Designing an antibody against the Arabidopsis OTU12 domain

The target is the ovarian tumor (OTU) domain of OTU domain-containing deubiquitinating enzyme 12 from Arabidopsis thaliana. The site spans helices and loops, with a hydrophobic patch beside a run of positively charged side chains.

Target sequence: LCELKVSGDGNCQFRALSDQLYRSPEYHKQVRREVVKQLKECRSMYESYVPMKYKRYYKKMGKFGEWGDHITLQAAADRFAAKICLLTSFRDTCFIEIIPQYQAPKGVLWLSFWSEVHYNSLYDI

Starting antibody Fv: VH: EVQLVQSGAEVKKPGASVKVSCKASGYTLTSFTMHWVRQAPGQGLEWIGYIIPKFRYATYARKFQGRVTMTADTSTSTVYMELSSLRSEDTAVYYCARVSKYIPYVLGYWGQGTLVTVSS VL: DVQVTQSPSSLSASVGDRVTITCRSSQSLTDDDGDNFLSWYLHKPGKAPQLLIYEASNRASGVPDRFSGSGSGTDFTLTISSLQPEDFATYYCQQGYDTRWTFGQGTKVEIK

The two are predicted to dock like this:
């Protein structure tokens, strides 16, 4: 696998998703908006897993530059009907699959996950 | 009846690792987050972080970043917390705790605690 | 991260006394809807902690009426109106405003 590195700012998860979805990291703002829309419209799928008030959570995630987390990845998988495969640097969990909760996946998105915060896009060689 | 049953006390040398288990019963493990909190002798409660067993995702307090790993085994309804590079100041009682049903930012259910002693 | 600091660190009191413990936060724990994300726990040696108060002022199930909480913004108070023998313990505040939590350092309530 080959890694496309994206900017190490608070948008990196959404840049990596944008690159996998649209072959360019430049649409990360649109991806973030779609993910937040999923969080708002399908609240019951996520709210019990967020250890803060849910409305404050999705408003926070709507701000450009805010770091994505695993809930935003799950919402992306659900929104885009895509399986997200993460390669991580952790010994115990080097491979993670995030599967749409209520749809069969229509595609696969490949990301790497570094230092517990940074995401990049992955390609087959 | 929600119950959280933790593994027994452990004695470790500095530099070793410890893995504490927390077996959940009375609910479906994947429905709620599980937190870990410790108390060293003579000290207050200290939040370590949480895991979302459904998504196998964890968030850690900044102090523990890089030394702690939380995992879940849904087939056994068990959550694990592993702390590496142990130091004497890691001697503490470690608790797992589940959030309250409708209030995901408070801890309503607690395990019995696991004493971890780090000594040479 | 949001820090919370309790006062006093310890106190001595007699059965029947009114006890007040304060918790101060480094930032407001009150949201736009007026909800407060500050909780109180009781902890006795050899036992697991127990939730007493959530959202600043709501008693958890089974918690006696003598326990009450108040406050907003950065300042919160736990009051025990008439201290009972079983109330000698350490009390902790906890902020749940963001996904990373913190506990106060604790207030030990001892028998005089």
């Amino acid at each position: 696998l080959c890694e496309l590195k994206v900017s190490g700012d608070g948008n990196c998860q959404f840049r990596a998703l944008s690159d996998q979805l649209y072959r360019s990291p430049e649409y990360h703002k649109q991806v973030r908006r779609e993910v937040v829309k999923q969080l708002k419209e399908c609240r019951s799928m996520y709210e019990s897993y967020v250890p803060m008030k849910y409305k404050r959570y999705y408003k926070k995630m709507g701000k450009f530059g805010e770091w994505g987390d695993h809930i935003t990845l799950q919402a992306a998988a659900d929104r885009f009907a895509a399986k997200i495969c993460l390669l991580t640097s952790f010994r115990d969990t080097c491979f993670i699959e995030i599967i749409p909760q209520y749809q069969a996946p229509k595609g696969v998105l490949w990301l790497s996950f570094w230092s517990e915060v940074h995401y990049n896009s992955l390609y087959d060689i | 009846e929600v119950q959280l049953v933790q593994s027994g006390a452990e004695v470790k040398k500095p530099g070793a690792s410890v893995k504490v288990s927390c077996k959940a019963s009375g609910y479906t493990l994947t429905s709620f987050t599980m937190h870990w909190v410790r108390q060293a002798p003579g000290q207050g409660l200290e939040w370590i972080g949480y895991i979302i067993p459904k998504f196998r995702y964890a968030t850690y307090a900044r102090k523990f970043q890089g030394r702690v790993t939380m995992t879940a085994d849904t087939s056994t309804s068990t959550v694990y917390m592993e702390l590496s590079s142990l130091r004497s100041e890691d001697t503490a009682v470690y608790y797992c705790a589940r959030v309250s049903k409708y209030i995901p930012y408070v801890l309503g259910y607690w395990g019995q605690g696991t004493l971890v002693t780090v000594s040479s | 991260d949001v820090q919370v600091t309790q006062s006093p660190s310890s106190l001595s009191a007699s059965v029947g006394d009114r006890v007040t413990i304060t918790c101060r936060s480094s930032q407001s724990l009150t949201d736009d809807d007026g909800d407060n994300f500050l909780s109180w726990y009781l902890h006795k040696p050899g036992k697991a902690p127990q939730l007493l108060i959530y959202e600043a002022s709501n008693r958890a199930s089974g918690v006696p009426d003598r326990f009450s909480g108040s406050g907003s913004g950065t300042d919160f108070t736990l009051t025990i109106s008439s201290l009972q023998p079983e109330d000698f313990a350490t009390y902790y505040c906890q902020q749940g405003y963001d996904t990373r939590w913190t506990f106060g350092q604790g207030t030990k309530v001892e028998i005089k």

Binder residues are marked HC (heavy chain) or LC (light chain), and all others belong to the target. Numbering is sequential along each chain. Every structure and binding outcome here is computed rather than measured.

At the start, the HC loops surround target Y49, both chains meet P51, and LC aspartates pair with K53 and K60. Each trial modifies the working design, meaning the best so far.

1. Q: LC G96 grazes target P51 and M52, while LC T99 rests against both. What does LC G96T/T99A do in CDR-L3? A: Predicted binding is about the same, so the working design stands. LC T96 still only grazes the pair, and LC A99 keeps P51 but loses M52. That contact may be dispensable.

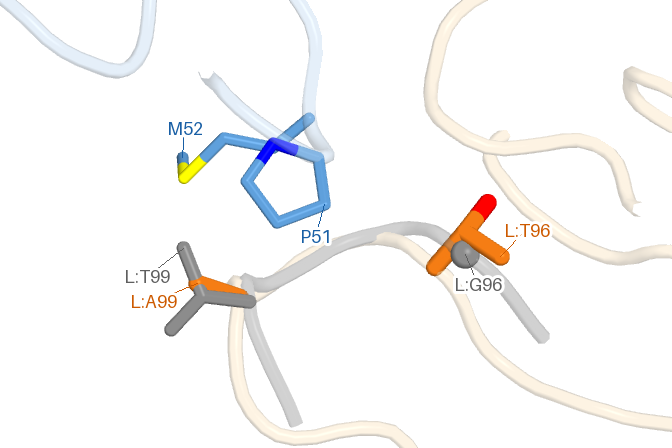
LC G96T/T99A beside target P51 and M52, with old side chains gray, new ones orange and target residues blue. These views use one predicted model apiece and draw its polar contacts as dashes; the text goes by what most predictions agree on, which may be fewer bonds.

2. Q: HC L29, in CDR-H1, has no lasting target contact. What if HC L29F accompanies LC T99A, which trims the threonine touching P51 and M52? A: The pair ranks slightly better and is carried forward. LC A99 again keeps only P51, and HC S31 gains a backbone hydrogen bond to S48. HC F29 makes no stable contact, so any contribution is probably through loop shape.

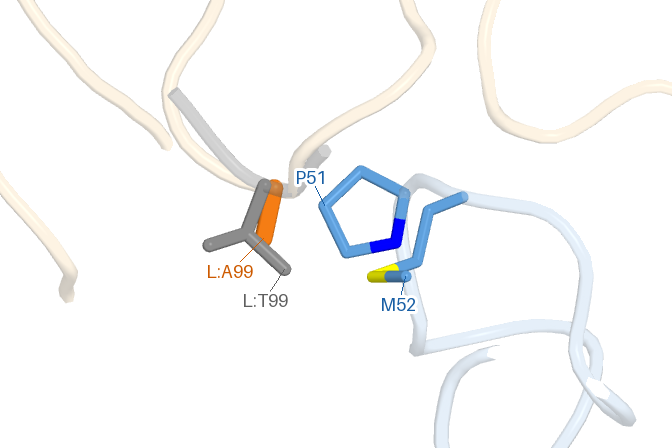
LC T99A with target P51 and M52.

3. Q: The HC S31 backbone bonds to S48, while LC Y97 lies against R56 and hydrogen-bonds to it through backbone and side chain. How does HC S31H with LC Y97V fare? A: Predicted binding is far weaker, and both replacements are dropped. The backbone bonds survive, but valine loses the side-chain contacts with R56. A short, branched residue may cover arginine poorly, though the histidine could share the blame.

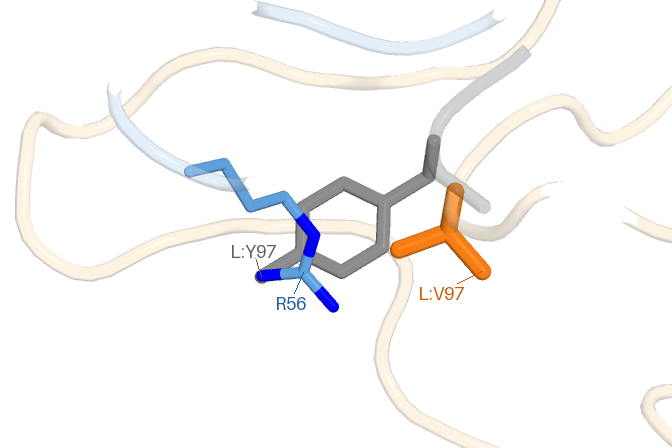
LC Y97V next to target R56.

4. Q: HC Y57, in CDR-H2, contacts H70 and I98. LC W101 sits against P51 and hydrogen-bonds to its backbone. What follows from HC Y57Q with LC W101I? A: This ranks worse and is set aside. Glutamine gains hydrogen bonds to H70 but leaves I98, and isoleucine has no steady partner. Losing either aromatic surface could explain the decline.

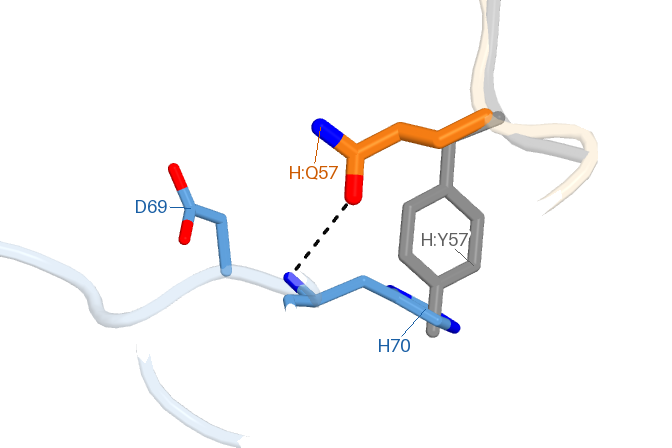
HC Y57Q near target D69 and H70, with the old binder laid onto the new pose.

5. Q: What about HC Y57L with LC Y97Q, replacing the tyrosine on H70 and I98 and the one on R56? A: The combination is predicted to diminish binding and is not kept. Leucine retains only H70, while glutamine stays against R56 without the side-chain hydrogen bond. Both replacements of HC Y57 have accompanied declines, suggesting that its ring is useful.

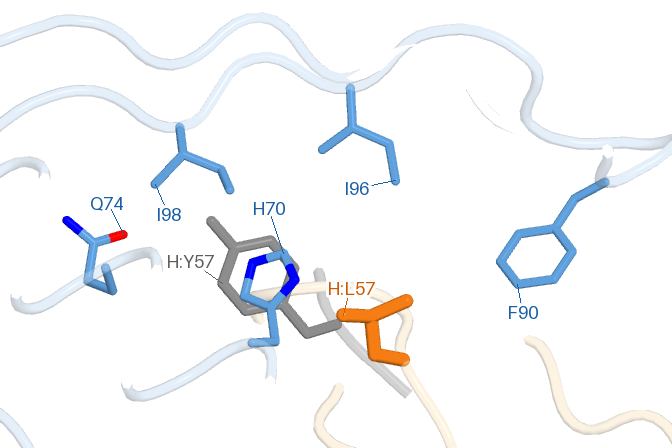
HC Y57L among target H70, Q74, F90, I96 and I98.

6. Q: HC I52 touches Y49 and I71, LC G96 skims P51 and M52, and LC Y97 holds R56. Where does HC I52V with LC G96T/Y97W land? A: It ranks about level, leaving the working design unchanged. Valine keeps Y49 but loses I71, and threonine adds little. Tryptophan keeps the backbone bond and lies along R56, so a broad ring may serve without tyrosine's hydroxyl.

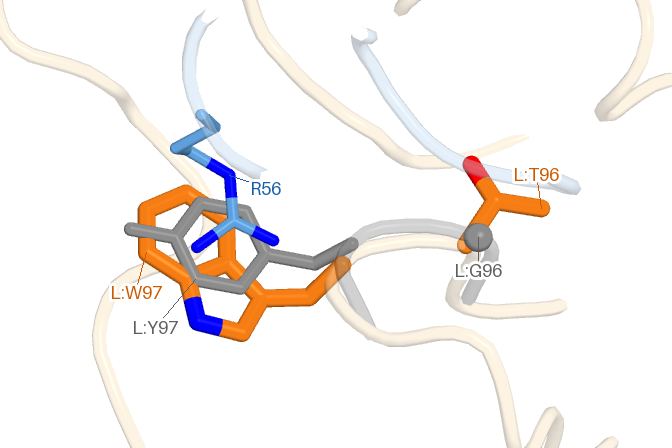
LC G96T/Y97W with target R56.

7. Q: LC Y97 and LC W101 touch and hydrogen-bond to R56 and P51, respectively. What happens with LC Y97L/W101M? A: Predicted binding hardly moves, and neither is adopted. Leucine touches R56 without hydrogen bonds, methionine has no stable contact, and HC Y57 gains a bond to the H70 backbone. The contacts do not readily explain this tolerance, which shifts suspicion in trial 4 toward HC Y57Q.

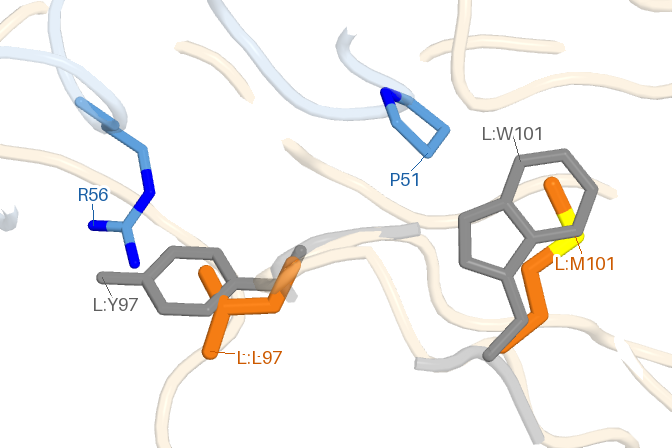
LC Y97L/W101M beside target P51 and R56.

8. Q: HC F55, in CDR-H2, nestles among Y49, I71, Q74 and Q101, and LC A99 touches P51. What comes of HC F55V with LC A99M? A: Weaker predicted binding rules the pair out. Methionine reaches target P51, M52 and Y57, but valine trades all of phenylalanine's partners for H70. It is probably too small to bridge that surface.

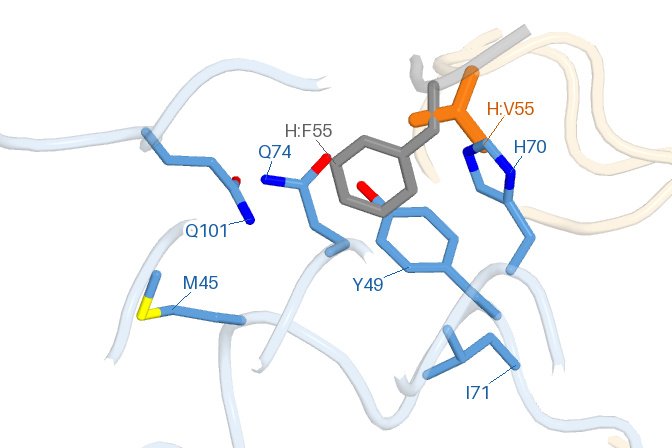
HC F55V amid target M45, Y49, H70, I71, Q74 and Q101.

9. Q: HC F32, in CDR-H1, only brushes Y49, while LC Y97 engages R56. How does HC F32H with LC Y97W compare? A: The pair is predicted to boost binding and joins the working design. Histidine still just brushes Y49, tryptophan keeps the packing and backbone bond at R56, and HC P104 gains contact with V50. Since LC Y97W was part of a neutral trial earlier, histidine may matter more, though its contacts do not show why.

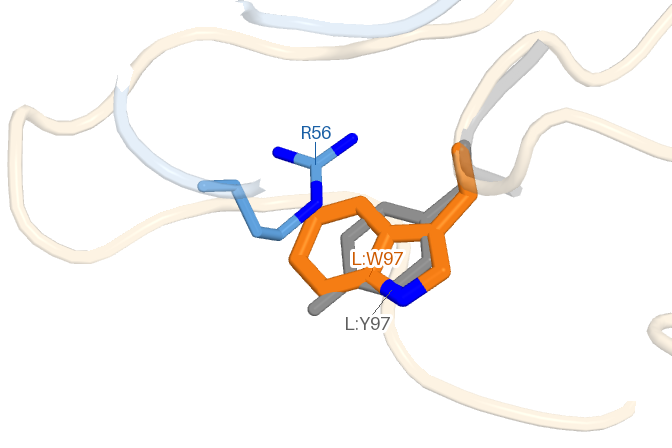
LC Y97W alongside target R56.

10. Q: LC W97 now lies on R56, and LC A99 on P51. What if LC W97Y/A99T restores the original residues? A: The ranking is essentially unchanged, and the working design stays. Tyrosine holds R56 much as tryptophan does, and threonine regains M52. Both positions appear to accept either residue.

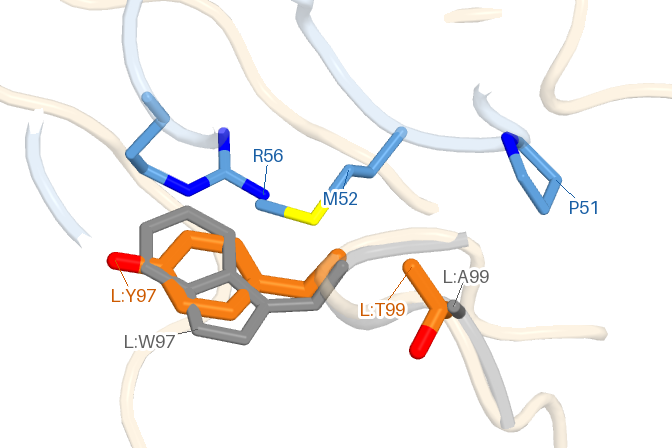
LC W97Y/A99T with target P51, M52 and R56.

11. Q: What does LC W97Y/W101Y do, exchanging the tryptophans on R56 and P51? A: Predicted binding is similar, so the tryptophans remain. LC Y97 adds a side-chain hydrogen bond to R56. LC Y101 keeps the bond to the P51 backbone but loses the packing, for which a new contact from HC H35 may compensate.

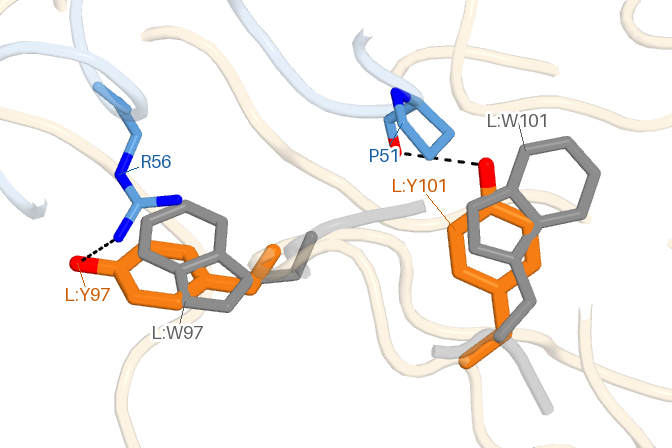
LC W97Y/W101Y near target P51 and R56.

12. Q: HC H32 lightly touches Y49, and LC W97 covers R56. How does HC H32Y with LC W97Y turn out? A: It ranks slightly worse and is discarded. Both new residues keep those contacts, but HC I52 loses I71, HC F55 loses Q101 and LC F37 loses R56. Because trials 10 and 11 tolerate LC W97Y, losing histidine is the likelier cause.

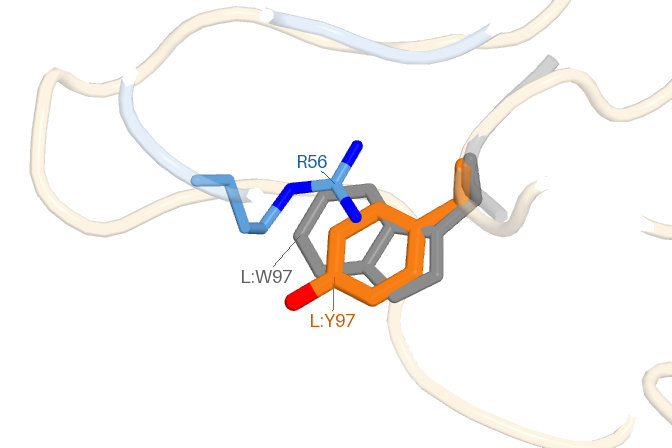
LC W97Y beside target R56.

13. Q: HC F55 spans Y49, I71, Q74 and Q101, LC F37 leans on K53 and R56, and LC D98 pairs with K60. What results from HC F55L with LC F37E/D98G? A: Predicted binding is far weaker, and none is retained. Glutamate forms salt bridges with K53 and R56, but leucine keeps only Q74, and glycine gives up K60 and merely skims P51 and M52. New charge pairs apparently cannot offset the losses, although no single replacement is isolated.

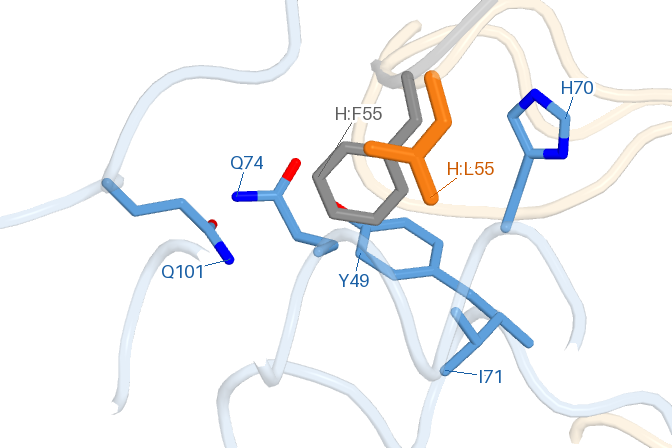
HC F55L among target Y49, H70, I71, Q74 and Q101.

14. Q: HC I52 contacts Y49 and I71, HC V106 in CDR-H3 has no regular partner, and LC F37 in CDR-L1 meets K53 and R56. What about HC I52V/V106I with LC F37L? A: This ranks slightly better and becomes the working design. HC V52 keeps only Y49, HC I106 still lacks a partner, and LC L37 keeps only K53. LC D31 now touches R56, while LC D32 and LC D33 form salt bridges with K59 and K55. The smaller leucine may let this acidic loop settle against the basic helix.

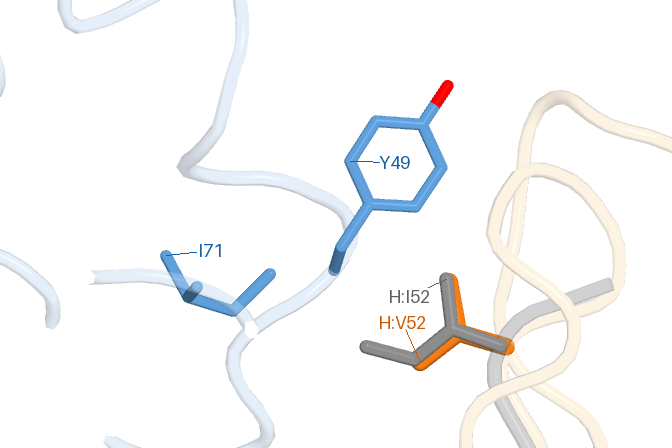
HC I52V with target Y49 and I71.

15. Q: HC H32 grazes Y49, and LC L37 rests on K53. What happens on reverting them through HC H32F and LC L37F? A: The result ranks worse, so neither reversion is kept. LC F37 regains R56 and HC F32 still grazes Y49, but HC S31 and HC P104 lose their contacts with S48. This fits an indirect role for histidine, without separating the two replacements.

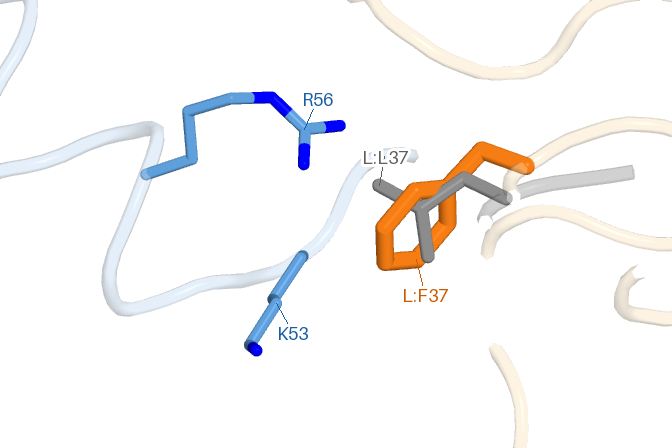
LC L37F next to target K53 and R56.

The best design comes from trial 14 and carries HC L29F/F32H/I52V/V106I and LC F37L/Y97W/T99A. It ranks far better than the start, with a confidently predicted interface.

Final sequence: VH: EVQLVQSGAEVKKPGASVKVSCKASGYTFTSHTMHWVRQAPGQGLEWIGYIVPKFRYATYARKFQGRVTMTADTSTSTVYMELSSLRSEDTAVYYCARVSKYIPYILGYWGQGTLVTVSS VL: DVQVTQSPSSLSASVGDRVTITCRSSQSLTDDDGDNLLSWYLHKPGKAPQLLIYEASNRASGVPDRFSGSGSGTDFTLTISSLQPEDFATYYCQQGWDARWTFGQGTKVEIK

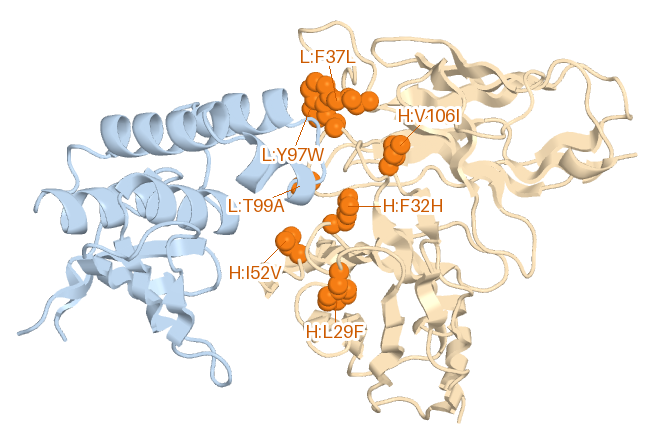
The whole final complex, with the target pale blue, the binder pale orange and side chains that differ from the start as orange spheres.

The predictions favor aromatic cover for the hydrophobic patch and its rim: HC F55 across Y49, I71, Q74 and Q101, HC Y57 on H70, HC Y50 on P51, and HC Y105 on M52 and K53. The last two were never varied. Facing the basic stretch from K53 to K60, the favored design has aspartates at LC 31, 32, 33, 35 and 98, with leucine at LC 37. LC 97 appears to need enough surface to lie along R56, as tryptophan or tyrosine provides, while LC 99 accepts alanine or threonine and LC 101 tolerates some variation. Histidine seems preferred at HC 32 despite little direct contact.

On the evidence of combined replacements, the predictions disfavor smaller, nonaromatic residues at HC 55 and HC 57, and possibly histidine at HC 31, valine at LC 97 and glycine at LC 98. They also argue against giving up the CDR-H2 rings in exchange for extra hydrogen bonds or salt bridges.